Researcher: Which surface does the binder cover? The target is a putative cytoplasmic chaperone from bacteria, and the binder is a 68-residue minibinder.

Target: MQKLAIDKFINFLQNPPNHFLLEKLKKEEFWQNWFLKNNSKLQCTALKLLSSSNEDDKLIASDFTSLFLSDVDYVKAPPFASFYLDENKEIYSDNSDKVKQIFAQNNFFSFFNEEPADSLINELLFISFLIKKQDDITLQKFLKEEFFIWFNMWSFDVINKAKTHFYKALTMLMQDFFNQLNTKF

Starting binder: MEFEEQEKRADQVVEYLIDFFEDSDDEEEIELAKKMLQELKKLFKDGKISWETFLKYLKIIYQINFLF

The predicted pose of the binder on its target:
């Protein structure tokens, strides 16, 4: 289910996995049993890296912080569209207001309300909402005019700057997912 | 945000999360998640928890159920 995959991405992007979650993922063979398997080389590579990696939780958490949470001068891949689209690289820009308006026009409220509307997590939750609602017209428009413009920049930065296979491969898995989602249009 | 609008949005976000759980194969998990979300919403609407506390617990429920 495409909606379920997005929800997993959101959860892995909210917090780095702790030791107990990493053990559970291995025990249950979570990546080996990925529920949206396809014939893509990109997906196969991502799932192999995720399933075979033995990185400890402290390394993954350190990488999460350096990739996503550090101060604006040091953060490697901040997950906010405004960072990539605004000339001053500031969050809560005109793009944030634009996306907030798109949410309002679609009667969508995100419970991630401490983040700008154009954060990765909020845009992912909106995409999940549109998939469940089966609003393919709005979904195609949002993907083309907002999401892909900056997601490709963010995902490139994560893959080239991450210190862990975990975040490189998770991001590759997301790239494959959205490539497949976009082929419907 | 005023309380009336918060009540409307509480209904909306609980509905979104119930929809996520209805895609599960485990009917016991679905019913437990529904009960937790309805009770959390009731606590907020009855004034027993703040809007911020409601959203905090809602995020926790979301994270727990979609990882397991």
């Amino acid at each position: 289910m495409q909606k379920l995959a997005i929800d997993k991405f959101i959860n892995f992007l909210q917090n780095p996995p702790n030791h107990f979650l990493l053990e559970k993922l291995k025990k249950e063979e979570f990546w080996q049993n990925w529920f949206l398997k396809n014939n893509s080389k990109l997906q196969c590579t991502a799932l192999k890296l995720l399933s075979s990696s033995n990185e400890d939780d402290k390394l993954i958490a350190s990488d999460f912080t350096s990739l996503f949470l550090s101060d604006v001068d040091y953060v490697k891949a901040p997950p906010f569209a405004s960072f990539y689209l605004d000339e001053n690289k500031e969050i809560y820009s005109d793009n944030s207001d634009k996306v907030k308006q798109i949410f309002a026009q679609n009667n969508f409220f995100s419970f991630f309300n401490e983040e700008p509307a154009d954060s990765l997590i909020n845009e992912l939750l909106f995409i999940s909402f549109l998939i469940k609602k089966q609003d393919d017209i709005t979904l195609q428009k949002f993907l083309k005019e907002e999401f892909f413009i900056w997601f490709n920049m963010w995902s490139f930065d994560v893959i080239n700057k991450a210190k862990t296979h975990f975040y490189k491969a998770l991001t590759m898995l997301m790239q494959d997912f959205f490539n497949q989602l976009n082929t419907k249009f | 945000m005023e309380f009336e609008e918060q009540e409307k949005r509480a209904d909306q976000v609980v509905e979104y999360l119930i929809d996520f759980f209805e895609d599960s194969d485990d009917e016991e998990e679905i019913e437990l998640a529904k009960k937790m979300l309805q009770e959390l919403k009731k606590l907020f609407k009855d004034g027993k928890i703040s809007w911020e506390t409601f959203l905090k617990y809602l995020k926790i429920i979301y994270q727990i159920n979609f990882l397991f």

Modeller: The binder's first and third helices cover a target loop bearing Phe109, Phe111 and Phe112, plus neighbouring helices carrying Asp7, Asn11 and Phe129. Its tail reaches the target's Lys24. All structures and outcomes here are computed, with no experimental confirmation. Each design is compared with the reference, the best so far, and all swaps are in the binder.

Researcher: Does p.Phe20Ile/p.Gln63Ala leave the binder holding the target better or worse than the reference?

Modeller: Better, by prediction, so this becomes the reference. In the first helix, Ile20 keeps phenylalanine's contact with the target's Asp7 but loses Lys3. In the third, Ala63 only grazes the target's Asn11, where glutamine also brushed Gln14 and Asn15. These contacts explain neither the gain nor which swap supplies it.

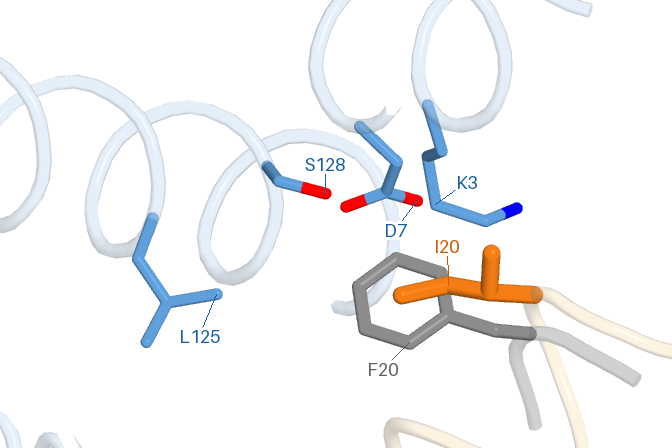
The p.Phe20Ile swap near Lys3 and Asp7, with the old side chain gray, the new one orange and target residues blue. Here and below, any dashes link polar atoms that lie close in one sampled model; the discussion ignores those that don't recur across predictions.

Researcher: Is p.Arg9Leu/p.Phe68Tyr a good idea or a bad one?

Modeller: A bad idea; predicted binding drops. Leu9, in the first helix, still touches the target's Phe109 but cannot make arginine's hydrogen bond to Asn107. The binder's terminal Phe68 nestles among the target's Lys8, Leu21, Lys24, Leu25 and Phe30, whereas tyrosine merely skims the lysines. Its hydroxyl may suit that greasy pocket poorly.

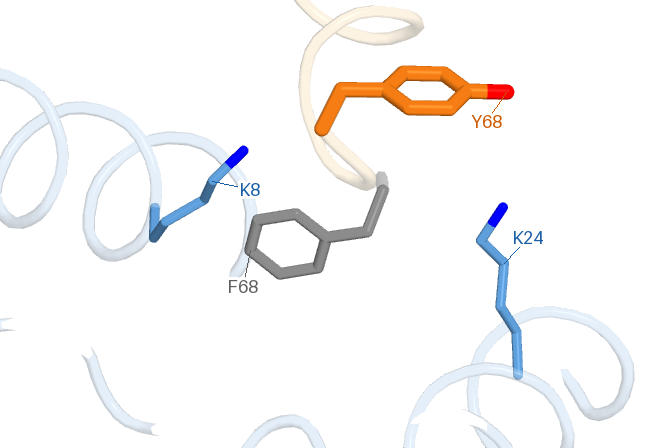
The p.Phe68Tyr swap beside target Lys8 and Lys24, with the old binder laid onto the new pose.

Researcher: What does p.Glu15Asn/p.Leu55Asn do to the interaction?

Modeller: It loosens the predicted interaction greatly, leaving no reliable placement for the binder. Glu15, in the first helix, has no lasting target contact, while Leu55, in the third, rests on the target's Phe111. Putting a polar amide against that ring is the likelier culprit, though neither swap is isolated.

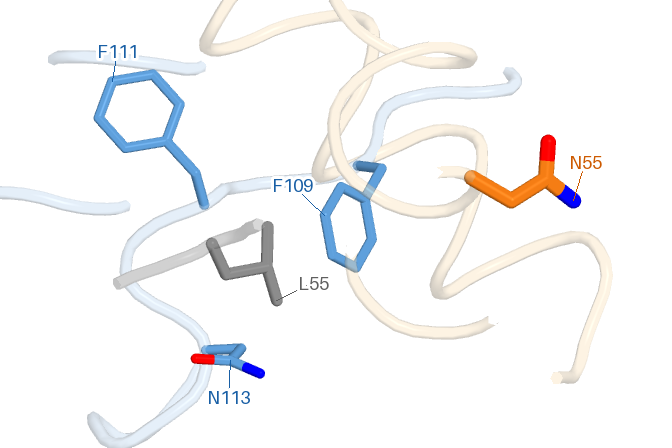
The p.Leu55Asn swap laid onto the earlier pose, near target Phe109, Phe111 and Asn113.

Researcher: What is the binding consequence of p.Ala63Ser?

Modeller: None, as modelled, and the reference stays. Alanine grazes the target's Asn11, and serine grazes Asn11 and Gln14. Either small side chain seems acceptable at this edge.

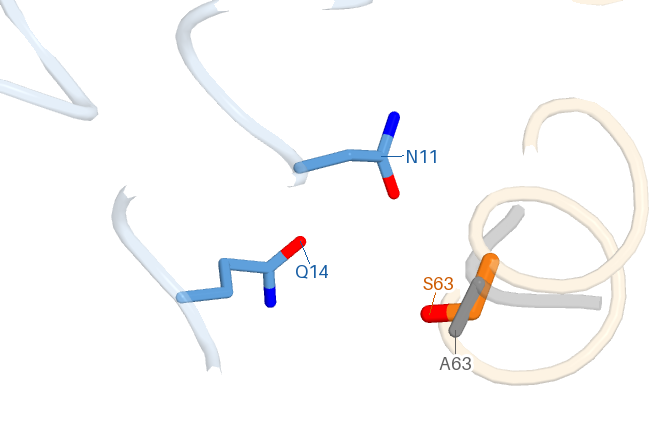
The p.Ala63Ser swap beside target Asn11 and Gln14.

Researcher: Does p.Tyr62Gly/p.Phe68Tyr enhance binding?

Modeller: No, it sharply reduces predicted binding, and the binder's position becomes uncertain. Tyr62, in the third helix, hydrogen-bonds to the target's Asp7 and lies against Ile10, Phe111 and Phe112. Glycine removes that whole side chain and can destabilize a helix. The tail swap may add to the damage.

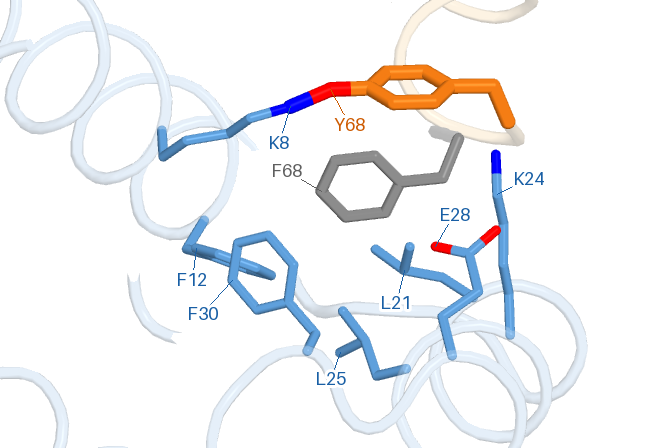
The p.Phe68Tyr swap with target Leu21, Lys24, Leu25 and Phe30.

Researcher: Does the p.Leu55Met/p.Phe68Leu design bind better or worse than the reference?

Modeller: Worse, in the prediction. Met55 keeps the target's Phe111 and adds Phe109, but the binder's Leu58 loses Phe111. Leu68 retains only a backbone hydrogen bond to the target's Lys24, giving up phenylalanine's packing. The pocket may need an aromatic ring, though methionine could share the blame.

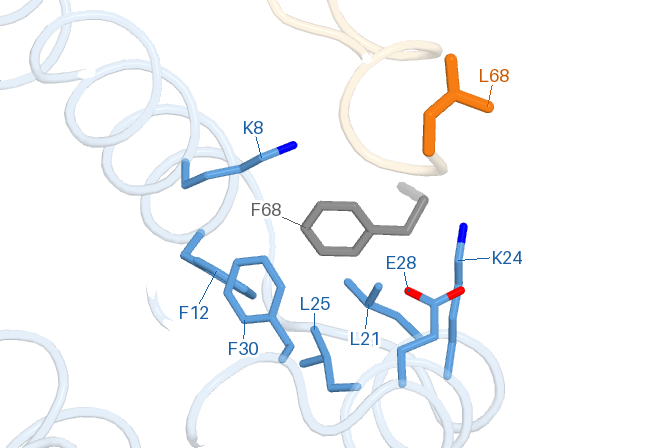
The p.Phe68Leu swap with target Leu21, Lys24, Leu25 and Phe30.

Researcher: Good idea or bad: p.Arg9Gln/p.Tyr16Asn?

Modeller: Bad; computed affinity falls. Gln9 keeps the target's Phe109 but loses the bond to Asn107. Tyr16, in the first helix, spans the target's Phe108 and Phe129, while the shorter asparagine reaches only Phe129. A new salt bridge from binder Asp23 to target Lys132 apparently cannot compensate.

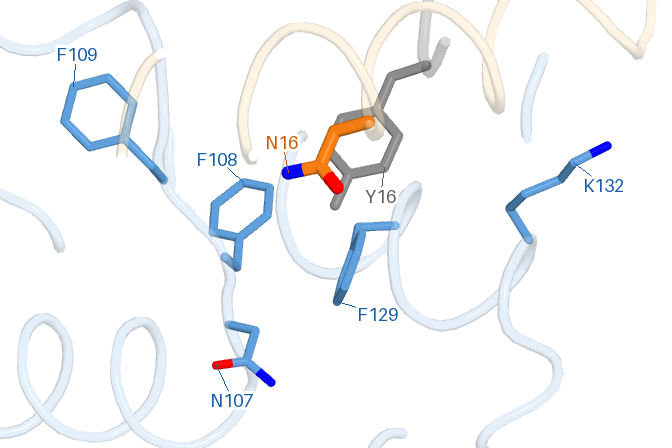
The p.Tyr16Asn swap near target Phe108 and Phe129.

Researcher: How does p.Tyr16His/p.Lys59Leu affect the interaction?

Modeller: It loosens the modelled interaction severely, and no dependable arrangement emerges. Histidine offers the target's Phe108 and Phe129 a smaller, more polar ring. In the third helix, leucine replaces a long, charged lysine lying against the target's Phe111. Either could be responsible.

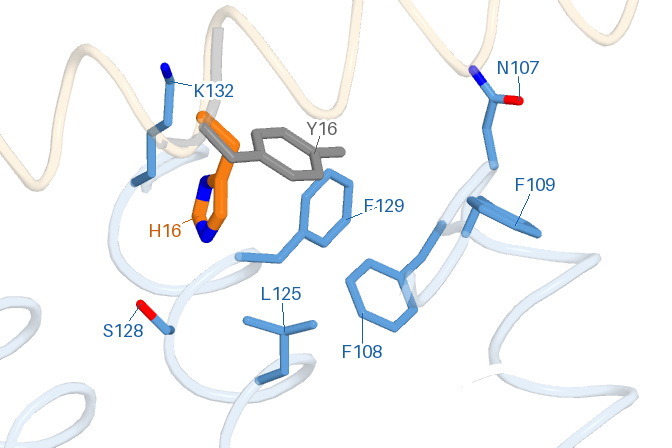
The p.Tyr16His swap laid onto the earlier pose, near target Phe108 and Phe129.

Researcher: What is the verdict on p.Tyr16Ser?

Modeller: Decline, by prediction, with the binder's placement in doubt. This swap stands alone, so it implicates Tyr16 directly. Together with the asparagine and histidine designs, it suggests that the target's Phe108 and Phe129 favor a large aromatic partner.

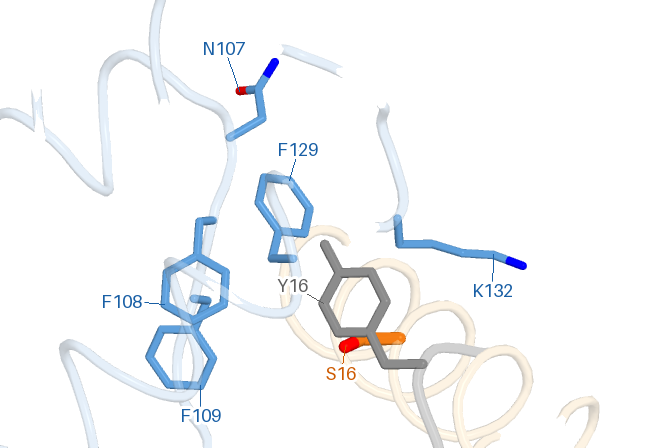
The p.Tyr16Ser swap near target Phe108 and Phe129.

Researcher: Does p.Lys59Arg enhance binding?

Modeller: Yes, it enhances predicted binding and joins the reference. Lysine only leans on the target's Phe111. Arginine also contacts Phe112, hydrogen-bonds to the Phe111 backbone and Asn113, and forms a salt bridge with Glu114. The charge is unchanged, so the gain probably comes from its broad guanidinium group, which can serve several partners at once.

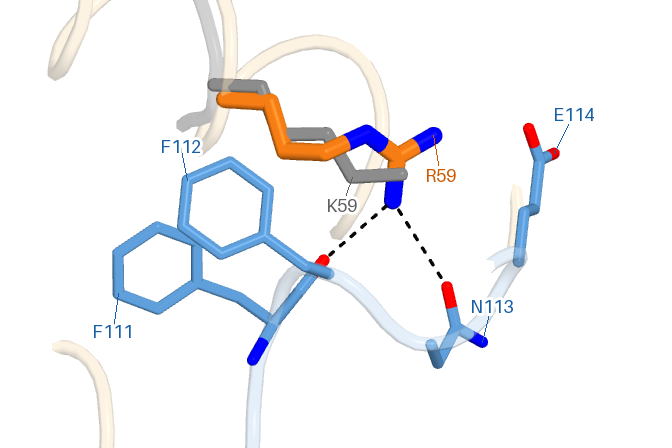
The p.Lys59Arg swap beside target Phe111, Phe112, Asn113 and Glu114.

Researcher: How does p.Arg59His/p.Leu67Val fare against the reference?

Modeller: Far worse, as computed. His59 keeps the target's Phe111 but loses Phe112, Asn113 and Glu114, plausibly because it is shorter and mostly uncharged. In the tail, Val67 trades leucine's backbone bond to the target's Lys24 for contact with Leu21. The binder's Arg9 and Tyr62 also lose their hydrogen bonds, so the disturbance spreads.

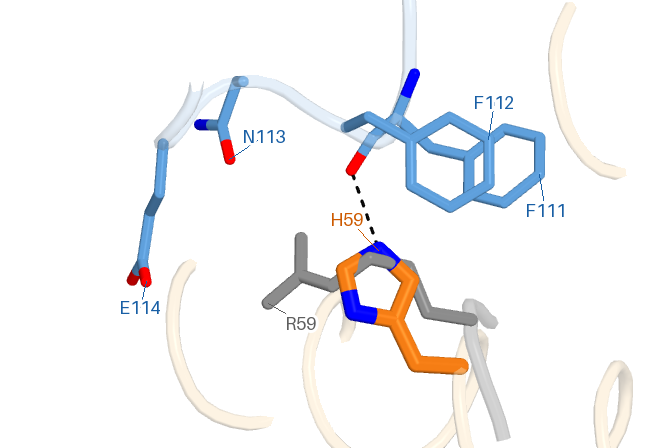
The p.Arg59His swap beside target Phe111, Phe112, Asn113 and Glu114.

Researcher: Is p.Arg9Gln/p.Phe66Tyr a good idea?

Modeller: Neither good nor bad; predicted binding holds steady, as does the reference. Gln9 again loses the target's Asn107. Near the end of the third helix, Tyr66 keeps phenylalanine's contacts with the target's Asn11, Phe12 and Leu21, but leaves Lys8 and hydrogen-bonds to the Asn15 backbone. The swaps may be individually mild or may cancel.

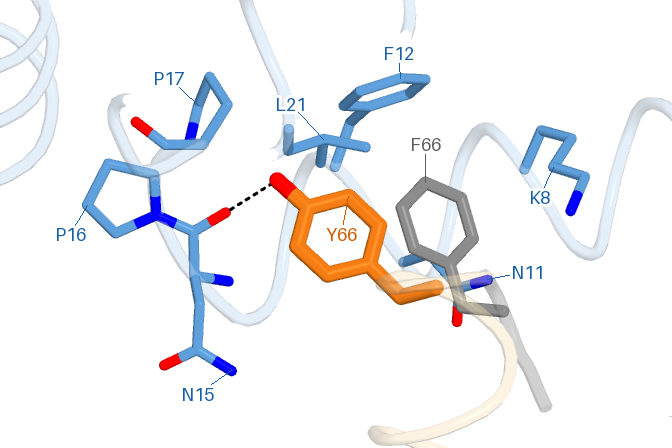
The p.Phe66Tyr swap among target Lys8, Asn11, Phe12, Asn15 and Leu21.

Researcher: What does p.Asp23Glu/p.Phe66Ile do to the interaction?

Modeller: It tightens the predicted interaction greatly, and both swaps enter the reference. Asp23, in the first helix, has no steady partner, whereas the longer glutamate touches the target's Met1 and forms a salt bridge with Lys3. Ile66 gives up the target's Asn11, Phe12 and Leu21 and sits against Asp7 and Lys8. The binder's Leu67 gains the target's Lys8 and Phe30, perhaps because the smaller isoleucine makes room. The credit cannot be divided between the swaps.

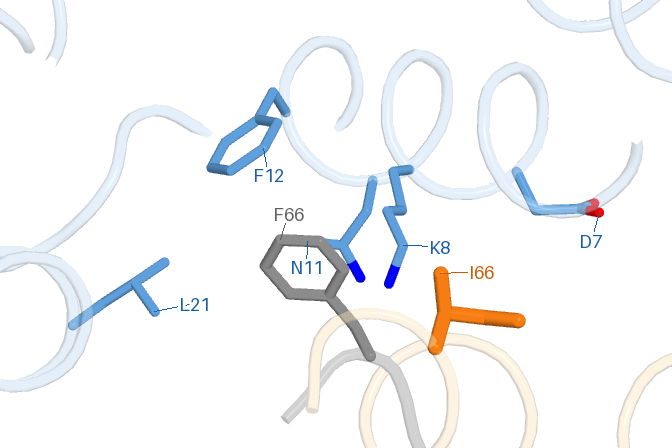
The p.Phe66Ile swap among target Asp7, Lys8, Asn11, Phe12 and Leu21.

Researcher: What follows from p.Tyr62Phe?

Modeller: Decline, in the model. The ring still meets the target's Asp7, Phe111 and Phe112, and adds Ile10 and Asn11, but without the hydroxyl the hydrogen bond to Asp7 disappears. Binder Glu23 also loses its packing against target Lys3. The hydroxyl seems to hold the helices in place, and the added contacts apparently cannot make up for its loss.

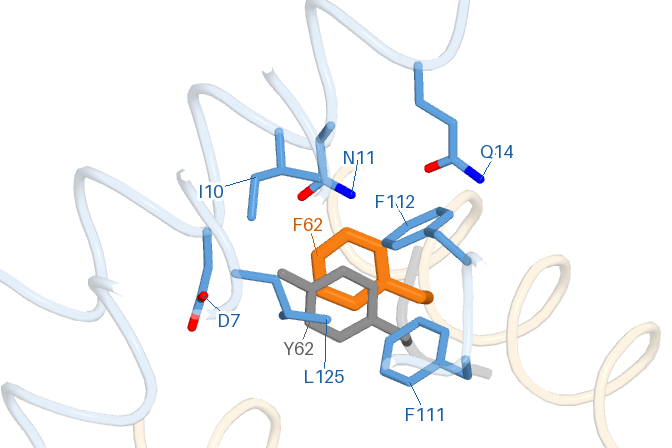
The p.Tyr62Phe swap near target Asp7, Asn11, Phe111 and Phe112.

Researcher: Does p.Arg9Gln/p.Arg59Lys enhance binding?

Modeller: No, it reduces predicted binding. Gln9 drops the bond to the target's Asn107. Lys59 still lies against the target's Phe111 and Phe112 but loses the hydrogen bonds to the Phe111 backbone and Asn113. That agrees with arginine's earlier advantage at position 59, although Gln9 may contribute.

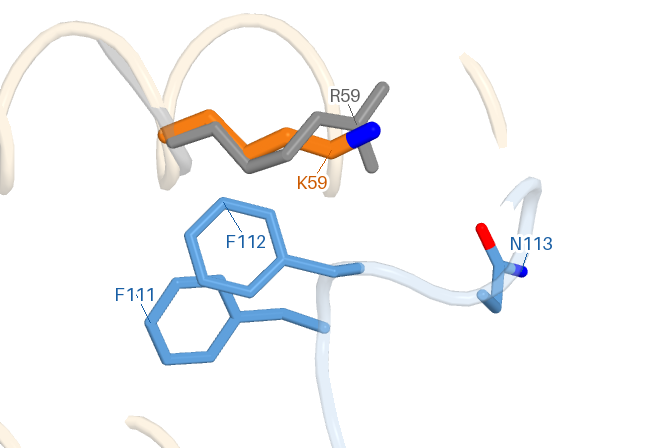
The p.Arg59Lys swap beside target Phe111, Phe112 and Asn113.

Researcher: Which design comes out best?

Modeller: The one carrying p.Phe20Ile/p.Asp23Glu/p.Lys59Arg/p.Gln63Ala/p.Phe66Ile. It is predicted to bind far better than the starting binder, with a confidently modelled interface.

Final binder: MEFEEQEKRADQVVEYLIDIFEESDDEEEIELAKKMLQELKKLFKDGKISWETFLKYLRIIYAINILF

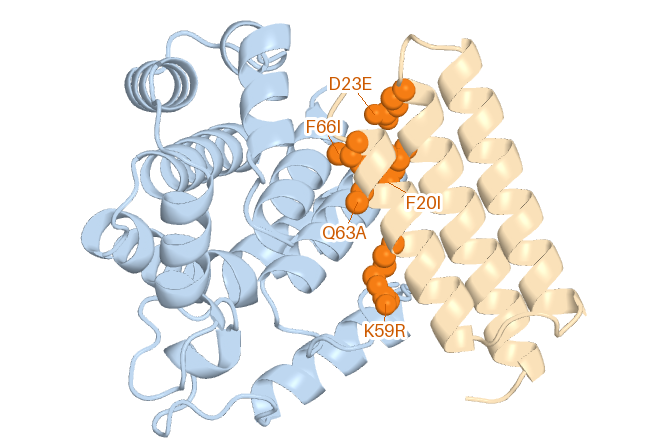
The whole final complex, with the target pale blue, the binder pale orange and side chains that differ from the start as orange spheres.

Researcher: What does this target want from a binder?

Modeller: The predictions favor hydrophobic cover for the target's Phe109 and Phe111, supplied by binder Val13, Leu17, Trp51, Leu55 and Leu58. Binder position 16 does best with a large aromatic against target Phe129, and position 68 with phenylalanine among target Leu21, Leu25 and Phe30.

They also favor precise polar partners: binder Tyr62 for target Asp7, and binder Arg59 for the target's Phe111 backbone and Asn113. Binder Glu23, reaching target Lys3, and Ile66 are supported as a pair. Binder position 63 accepts alanine or serine, while the case for Arg9 is less clear.

For predicted binding, avoid small polar side chains at binder position 16, losing the hydroxyl at 62 and shortening Arg59. Asparagine at 55 and tyrosine or leucine at 68 also look unfavorable, though each appears only alongside another swap.